# Mutating a nanobody against an actinomycete transposase

The target is a transposase from Actinomycetes, possibly a single domain of it: MGRQSYSAEFRRKVLDLLAWGRSVAAVAHDLDLSDQSICNWRRQDRIDRGEAPGLSSAENHSRRRGR

The starting nanobody, numbered sequentially along the chain rather than by an antibody scheme: QVQLQESGGGLVQAGGSLRLSCAASGNPISLYNVGWYRQAPGKEREFVAGIVDELTTYADSVKGRFTISRDNAKNTVYLQMNSLKPEDTAVYYCAARRSGEPLPYWGQGTQVTVSS

Backbone model:
């Protein structure tokens, strides 16, 4: 899976390129990444910043056994 | 709290080259992602090039002709502009932004004029 091959630091850098006003398609093309990966990373980032519903990256990593 | 000062603008004939500099003070430029924008008379400011560590991105209109680079030892980011065209005429601004932050710090701009 491509998403486990990319560090959190790399994903942050890619999202920072979007902040310059670049499209997902343009950044995906320039870096030879899939549009879907970048969209997934952007969605997770919004969740992690409290801007969208869902499990944070920390919650996904630490979520384990039942109660 | 970083201050940015652009330089290197001027008048050049079509086909020529210029190198713009964006010198930082107050904080190391290495703490920031840096981008170049430009604004022609009567137009909105538009993205030109950006650099995030080793990753770069360019507007389609300048790809292959312009190169953004960073020299942390000189606390400066450059925009090398080759094969200049009259439509590249604009005031060029550098902007510095911390990772994940929405608001950049802006320089004052440097005029680039390309005559035919």
């Amino acid at each position: 899976m491509g998403r486990q091959s990319y560090s959190a630091e790399f994903r942050r850098k890619v999202l920072d390129l979007l902040a310059w006003g670049r499209s997902v398609a343009a950044v995906a093309h320039d870096l030879d990444l899939s549009d879907q990966s970048i969209c997934n990373w952007r969605r997770q980032d919004r969740i992690d910043r409290g801007e969208a519903p869902g499990l944070s990256s920390a919650e996904n990593h630490s979520r384990r056994r039942g109660r | 709290q970083v201050q940015l000062q652009e330089s290197g603008g001027g008048l050049v004939q079509a086909g020529g080259s210029l190198r713009l500099s964006c010198a930082a003070s107050g904080n190391p430029i290495s703490l920031y992602n840096v981008g170049w924008y430009r604004q022609a008379p009567g137009k909105e400011r538009e993205f030109v090039a950006g650099i995030v560590d080793e990753l770069t991105t360019y507007a389609d209109s300048v790809k292959g002709r312009f190169t953004i680079s960073r020299d942390n030892a000189k606390n400066t980011v450059y925009l090398q502009m080759n094969s200049l065209k009259p439509e590249d005429t604009a005031v060029y601004y550098c902007a510095a932004r911390r990772s994940g932050e929405p608001l950049p710090y802006w320089g004052q701009g440097t005029q680039v004029t390309v005559s035919s």

Every structure and binding effect described here is computed, and none has been measured.

Step 1. We begin with three mutations in the nanobody: V34F and G35A in CDR1, and L55Y in CDR2. V34 and G35 only graze the target's W20, while L55 rests against its F10, K13, L17 and L31. Predicted affinity increases, and this variant becomes the template, the best design so far, on which further mutations are made. A35 now sits against W20, F34 remains peripheral, and Y55 keeps the leucine's contacts except for L17. The added methyl group at 35 may fill a small gap beside the tryptophan ring, but with three simultaneous changes we cannot assign the credit.

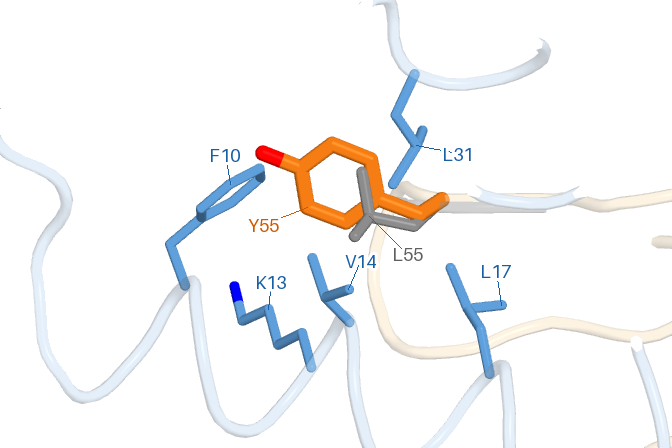
L55Y beside the target's F10, K13, L17 and L31, with the old side chain in gray, the new one in orange and target residues in blue. In every panel, a dashed line is a polar contact in that particular model; the description keeps to bonds found in a majority of the models.

Step 2. Next comes N33S, at a CDR1 asparagine that hydrogen-bonds to the target's D16. The variant scores below the template and is set aside. The serine bonds to the target's W20 instead. Elsewhere, the binder's T57 and P104 gain contacts, but its E54 loses a salt bridge to the target's K13, and its G100 loses a backbone hydrogen bond to D16. In this setting, the new interactions apparently do not repay the ones given up.

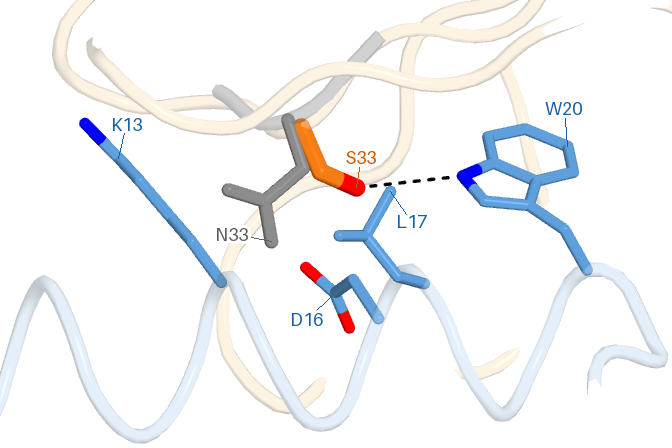
N33S near the target's D16 and W20, with the old binder laid onto the new pose.

Step 3. Now we combine G50N and Y58R in CDR2 with R97Y in CDR3. G50 has no stable contact, and Y58 bonds through its backbone to the target's R22. R97 lies against the target's A19 and W20 and hydrogen-bonds to the backbone of A19. Together, the mutations are predicted to be deleterious, so the template stands. N50 finds the backbone of the target's L17, R58 keeps the bond to R22, and Y97 shifts to D16 and A19. The binder's A35, F47 and position 97 all lose contact with W20, although P104 gains it. A looser fit around that tryptophan is a plausible cause.

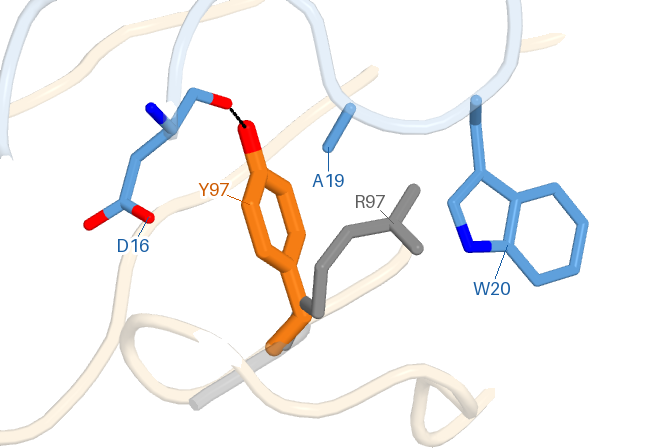
R97Y with the target's D16, A19 and W20.

Step 4. Here the mutations are F34M, A35G and E54D. The binder's F34 is at the fringe of the target's W20, A35 touches that ring directly, and E54 in CDR2 pairs with the target's K13. This is a poorer predicted binder, and we do not keep it. M34 stays peripheral, while G35 and the binder's A95 both lose their packing against W20. The shorter D54 makes no lasting contact. Either the missing methyl group or the missing salt bridge could account for the decline.

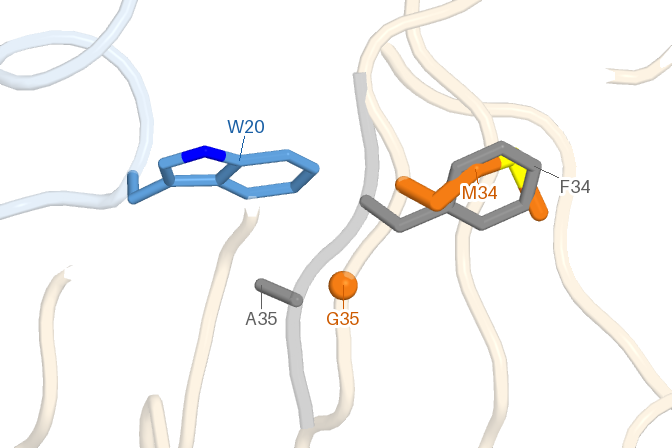
A35G and F34M beside the target's W20.

Step 5. R97M changes only the CDR3 arginine that lies along the target's A19 and W20 and bonds to the A19 backbone. Predicted affinity decreases sharply, and the arginine stays. Methionine still reaches W20 and also touches the target's D16, but the hydrogen bond is gone. The binder's Y37, V52 and E54 each lose an interaction as well. A long, greasy side chain thus seems insufficient, probably because the arginine's polar tip helps fix this loop against the target helix.

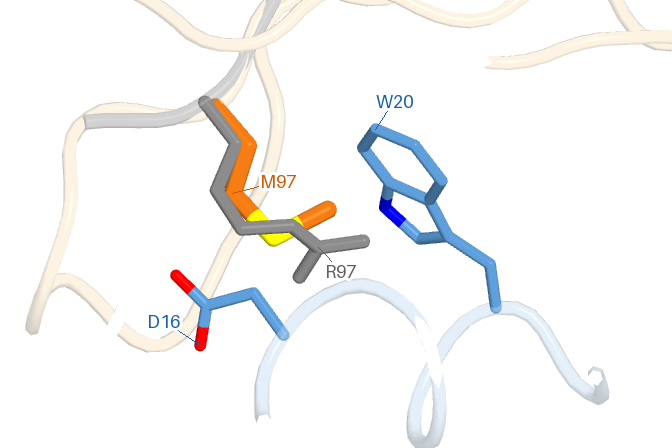
R97M near the target's D16 and W20, with the old binder laid onto the new pose.

Step 6. We turn to A35V, Y55E and G100Y. In the template, A35 meets the target's W20, Y55 covers its F10, K13 and L31, and the backbone of G100 in CDR3 bonds to its D16. The variant scores far below the template and is dropped. It cannot be placed reliably on the target, so we have no new contacts to read. A charged glutamate on a largely hydrophobic patch is one suspect, and extra bulk at 35 or 100 is another.

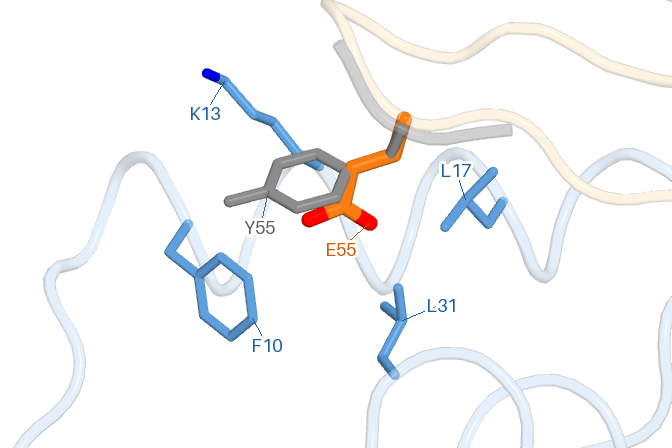
Y55E by the target's F10, K13, L17 and L31, with the variant laid onto the earlier design's pose.

Step 7. A35M, D53Y and E54W introduce three large side chains. A35 adjoins the target's W20, and the CDR2 acids D53 and E54 both form salt bridges with its K13, although D53 also lies near the like-charged E9. The combination is predicted to be strongly deleterious, leaving the template unchanged. No dependable binding geometry emerges. Removing both acids takes away the lysine's charge partners, and methionine may crowd the tryptophan, but we cannot separate these effects.

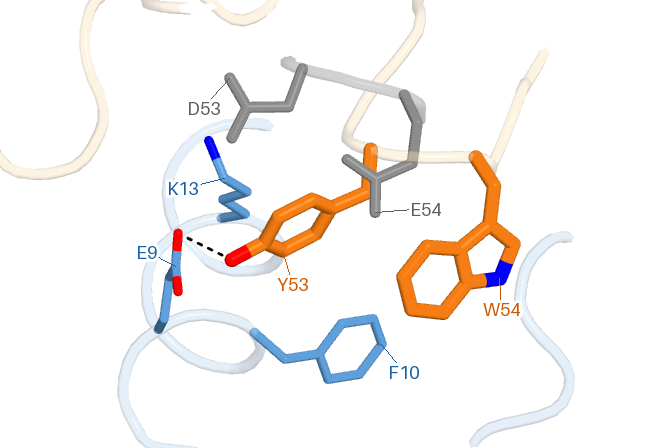
D53Y and E54W with the target's E9, F10 and K13.

Step 8. The next set is A35P, G50A and E54Y. These replace the alanine beside the target's W20, a glycine with no consistent target contact, and a glutamate paired with the target's K13. The result is a much poorer predicted binder, which we discard. Its position on the target is uncertain, so any explanation rests on general chemistry. Proline removes a backbone hydrogen-bond donor and could distort the strand at 35, while tyrosine cannot replace the charge at 54.

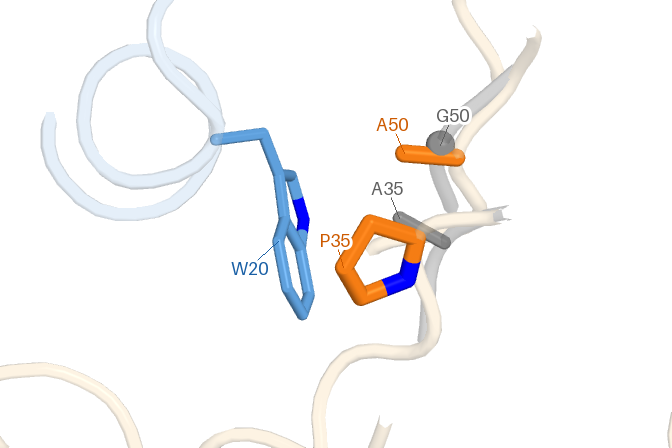
A35P and G50A near the target's W20, with the variant laid onto the earlier design's pose.

Step 9. Consider V52R, R97Y and G100N. V52 in CDR2 nestles against the target's K13, D16 and L17, while R97 bonds to the backbone of A19 and G100 bonds to D16. Predicted affinity decreases steeply, and none of the three is retained. The modelling yields no trustworthy complex. An arginine at 52 would bring bulk and positive charge close to K13, and the loss of R97 could compound that problem.

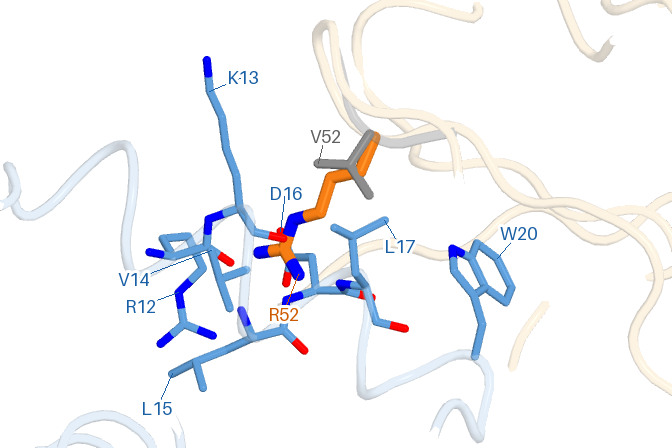
V52R among the target's K13, D16, L17 and W20, with the variant laid onto the earlier design's pose.

Step 10. With N33R, we return to the asparagine that hydrogen-bonds to the target's D16. This mutation is predicted to be highly deleterious, so the template keeps N33. The arginine does form a salt bridge with D16, and the binder's Y58 and P104 gain contacts, while its E54 loses the bridge to the target's K13. These contacts do not explain so large a drop. The site may suit a compact residue, and an attractive charge pair clearly does not guarantee a better prediction.

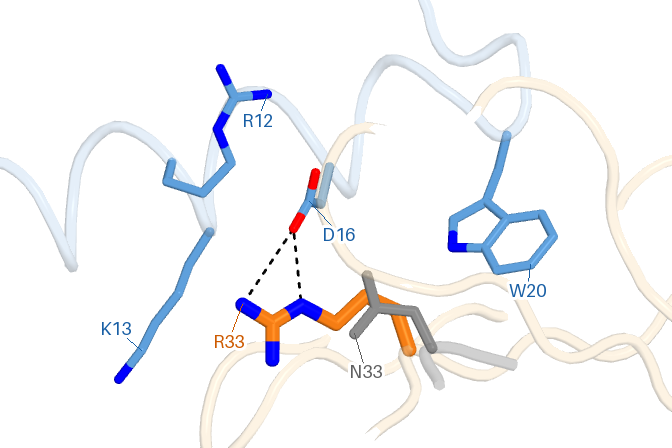
N33R with the target's R12, K13, D16 and W20.

Step 11. R97V puts a short, branched residue in place of the arginine that contacts the target's A19 and W20. It scores well below the template, by a large margin, and is rejected. No convincing bound arrangement is found. Valine has neither the arginine's reach nor its hydrogen-bonding groups. Taken with the methionine result, this suggests that position 97 needs the polar end as well as the long chain.

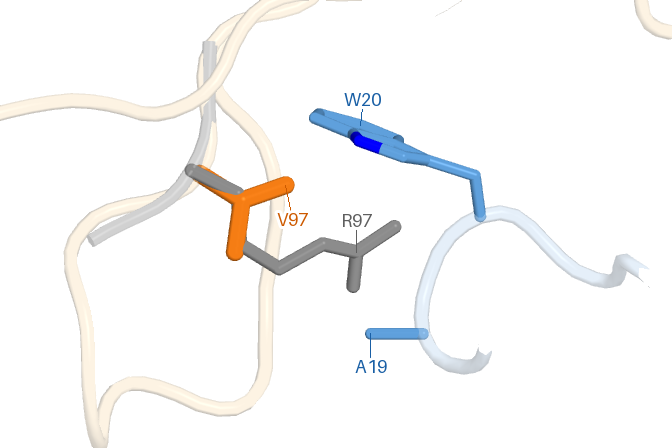
R97V near the target's A19 and W20, with the variant laid onto the earlier design's pose.

Step 12. We now make I51A, Y55V and R97H together. I51 in CDR2 only brushes the target's W20, Y55 lies on its F10, K13 and L31, and R97 holds its A19 and W20. Predicted affinity decreases greatly, and the template is unchanged. This variant has no well-defined placement on the target. Losing R97 could be enough, given the single substitutions there, although the smaller residues at 51 and 55 may also leave gaps.

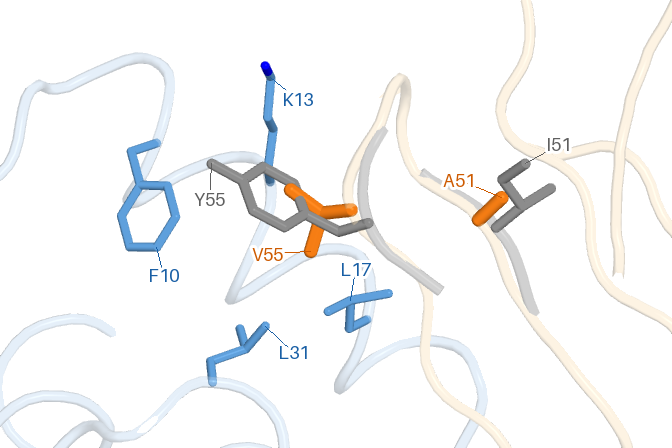
Y55V and I51A with the target's F10, K13, L17 and L31.

Step 13. F34E swaps an aromatic ring for an acid at a binder position that hardly meets the target's W20. The mutation is predicted to be neutral, and we stay with F34. Glutamate is just as remote from the tryptophan. Tolerance of such different chemistry suggests that this side chain contributes little to the interface, and that phenylalanine itself was probably not the source of the gain in step 1.

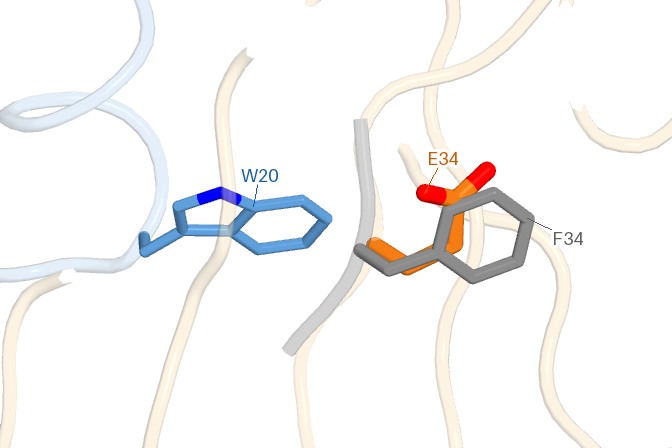
F34E near the target's W20.

Step 14. Y55L restores the starting leucine where the binder's tyrosine contacts the target's F10, K13 and L31. The variant scores about level with the template, which keeps its tyrosine. Leucine touches the same residues and regains the target's L17, while the binder's Y58 and P104 pick up contacts. Either sizeable hydrophobic side chain seems to suit this patch. That leaves G35A as the likeliest contributor in step 1, although it has not been tested alone.

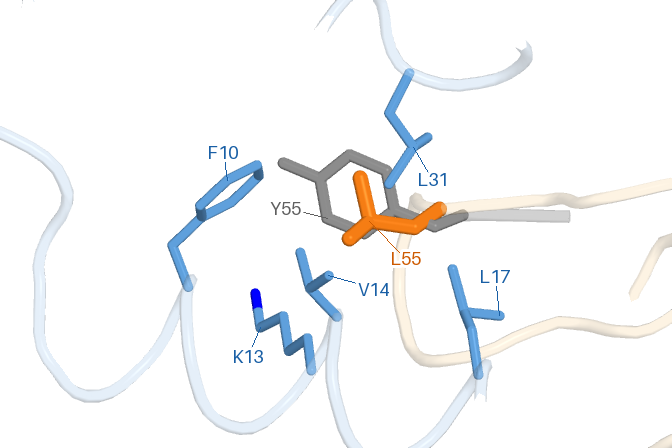
Y55L beside the target's F10, K13, L17 and L31.

Step 15. V52S places a small polar residue where the binder's valine presses against the target's K13, D16 and L17. This is a better predicted binder, and it becomes the template. The serine still touches K13 and L17 and adds a hydrogen bond to the K13 backbone. The binder's T57 and Y58 gain interactions with the target's D30, and P104 meets W20, while G100 lets go of D16. Those secondary gains have also appeared in variants that did not improve, so the serine's own bond and smaller size are the more likely explanation.

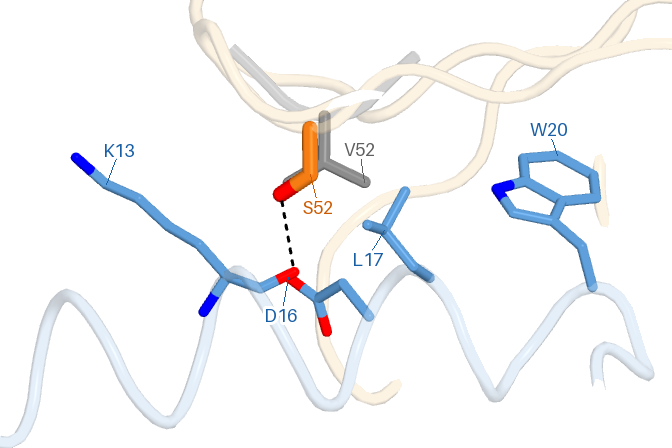
V52S with the target's K13, D16, L17 and W20.

Step 16. On this template we try N33D. The binder's N33 now lies against the target's D16 without its earlier hydrogen bond. Predicted affinity decreases, so the aspartate is not carried forward. D33 keeps the contact but sets one negative charge next to another. Because asparagine and aspartate are nearly the same shape, repulsion is the natural reading.

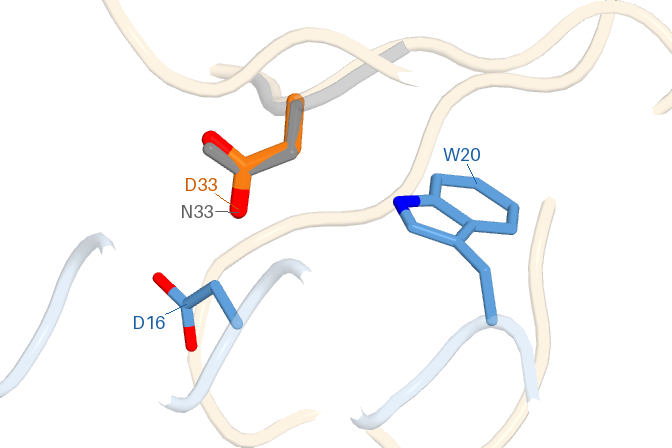
N33D beside the target's D16 and W20.

Step 17. Here N33S is joined by T56K and A59V in CDR2. N33 rests against the target's D16, T56 skims its L17, D30 and L31, and A59 is on the margin of its R22. The variant scores above the template and replaces it. S33 hydrogen-bonds to the target's W20, while K56 and V59 remain at the edge of the interface. Why does the outcome differ from step 2? With S52 present, N33 and G100 have already lost their bonds to D16, so serine may have less to give up. The lysine near the acidic D30 or the valine could also contribute, and we cannot tell them apart.

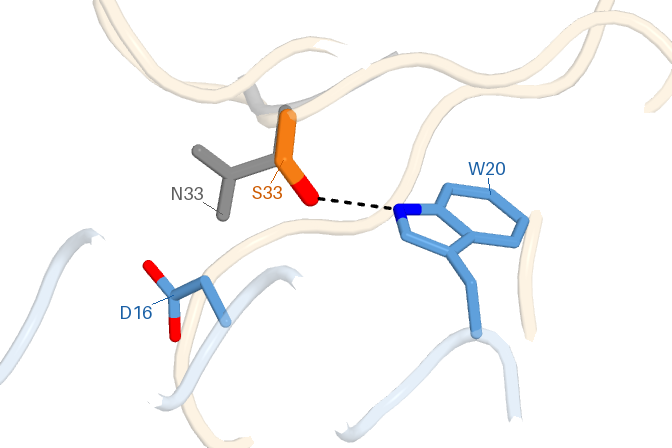
N33S with the target's D16 and W20.

Step 18. A96D alters a CDR3 alanine that has only glancing contact with the target's W20. It is predicted to be deleterious, and the alanine remains. The aspartate is equally peripheral, so the contacts offer no explanation. A charge at the base of CDR3 might unsettle the loop that carries R97, but that is conjecture.

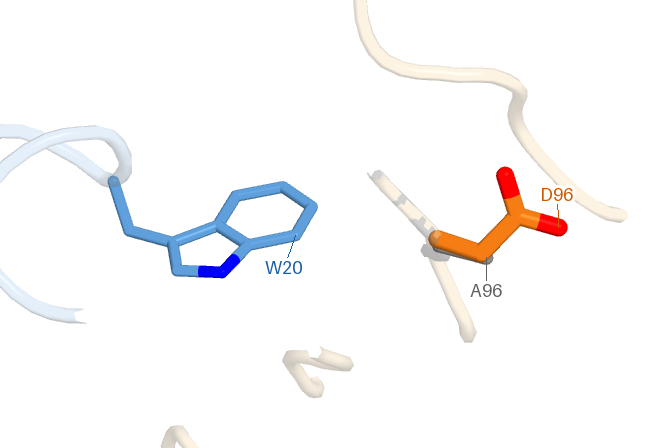
A96D near the target's W20.

Step 19. We combine S33G, D53Y and V59Y. The binder's S33 bonds to the target's W20, D53 forms a salt bridge with its K13, and V59 scarcely reaches its R22. This is a far poorer predicted binder, and the template holds. Glycine loses the bond to W20, Y53 touches K13 without a charge to pair with it, and Y59 stays marginal. The binder's E54 and G100 recover their interactions with K13 and D16, evidently without making up the difference. The lost polar contacts at 33 and 53 are the likely causes, though neither is isolated.

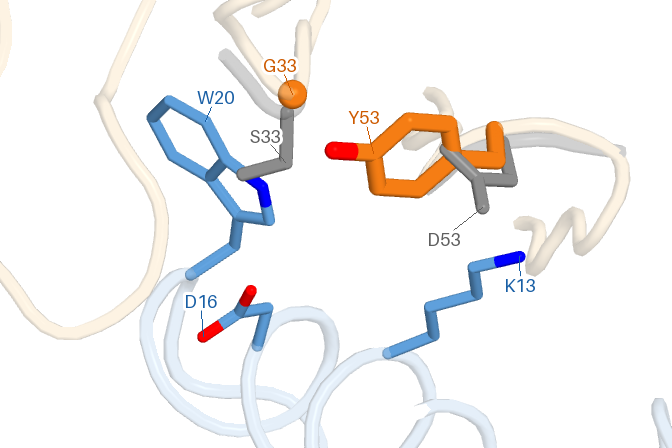
D53Y and S33G with the target's K13, D16 and W20.

The best design overall comes from step 17 and carries N33S, V34F, G35A, V52S, L55Y, T56K and A59V. Its predicted affinity is far above that of the starting nanobody, with moderate confidence in the modelled interface.

Its sequence is: QVQLQESGGGLVQAGGSLRLSCAASGNPISLYSFAWYRQAPGKEREFVAGISDEYKTYVDSVKGRFTISRDNAKNTVYLQMNSLKPEDTAVYYCAARRSGEPLPYWGQGTQVTVSS

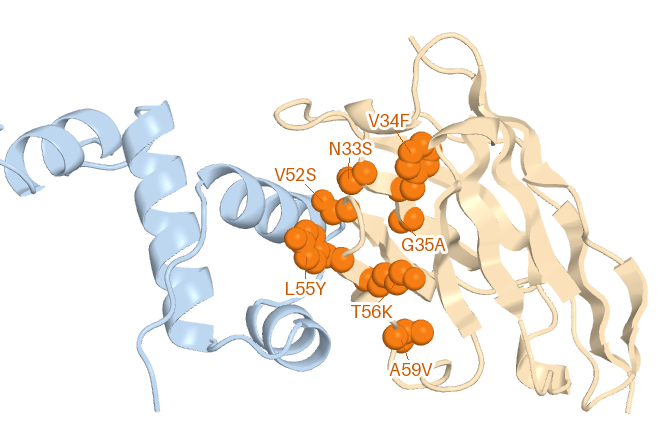
The final complex, with the target in pale blue, the binder in pale orange and the side chains that differ from the start as orange spheres.

So what does this target want from a binder? The predictions favor a close fit around its W20, supplied by the binder's A35, Y37, F47, A95, R97 and P104, with a hydrogen bond from S33. Arginine at 97, which also bonds to the target's A19 backbone, is the clearest preference, since every variant that replaces it scores lower. Alanine looks suitable at 35, though its alternatives were tried only in combination. Serine at 33 is favored only in the company of S52, K56 and V59.

Along the target's helical surface, the predictions favor a small hydrogen-bonding residue at binder position 52, an acid at 53 to pair with the target's K13, and tyrosine or leucine at 55 against its F10 and L31. The binder's T57, Y58 backbone and K63 engage the target's R22 and D30 between them, and S99 bonds to its D16, although the value of these contacts was not tested individually. Position 34 appears permissive. The predictions argue against either charge at 33, an acid at 96 and, less certainly, bulky replacements at 35 and 52 or aromatic ones at 53 and 54.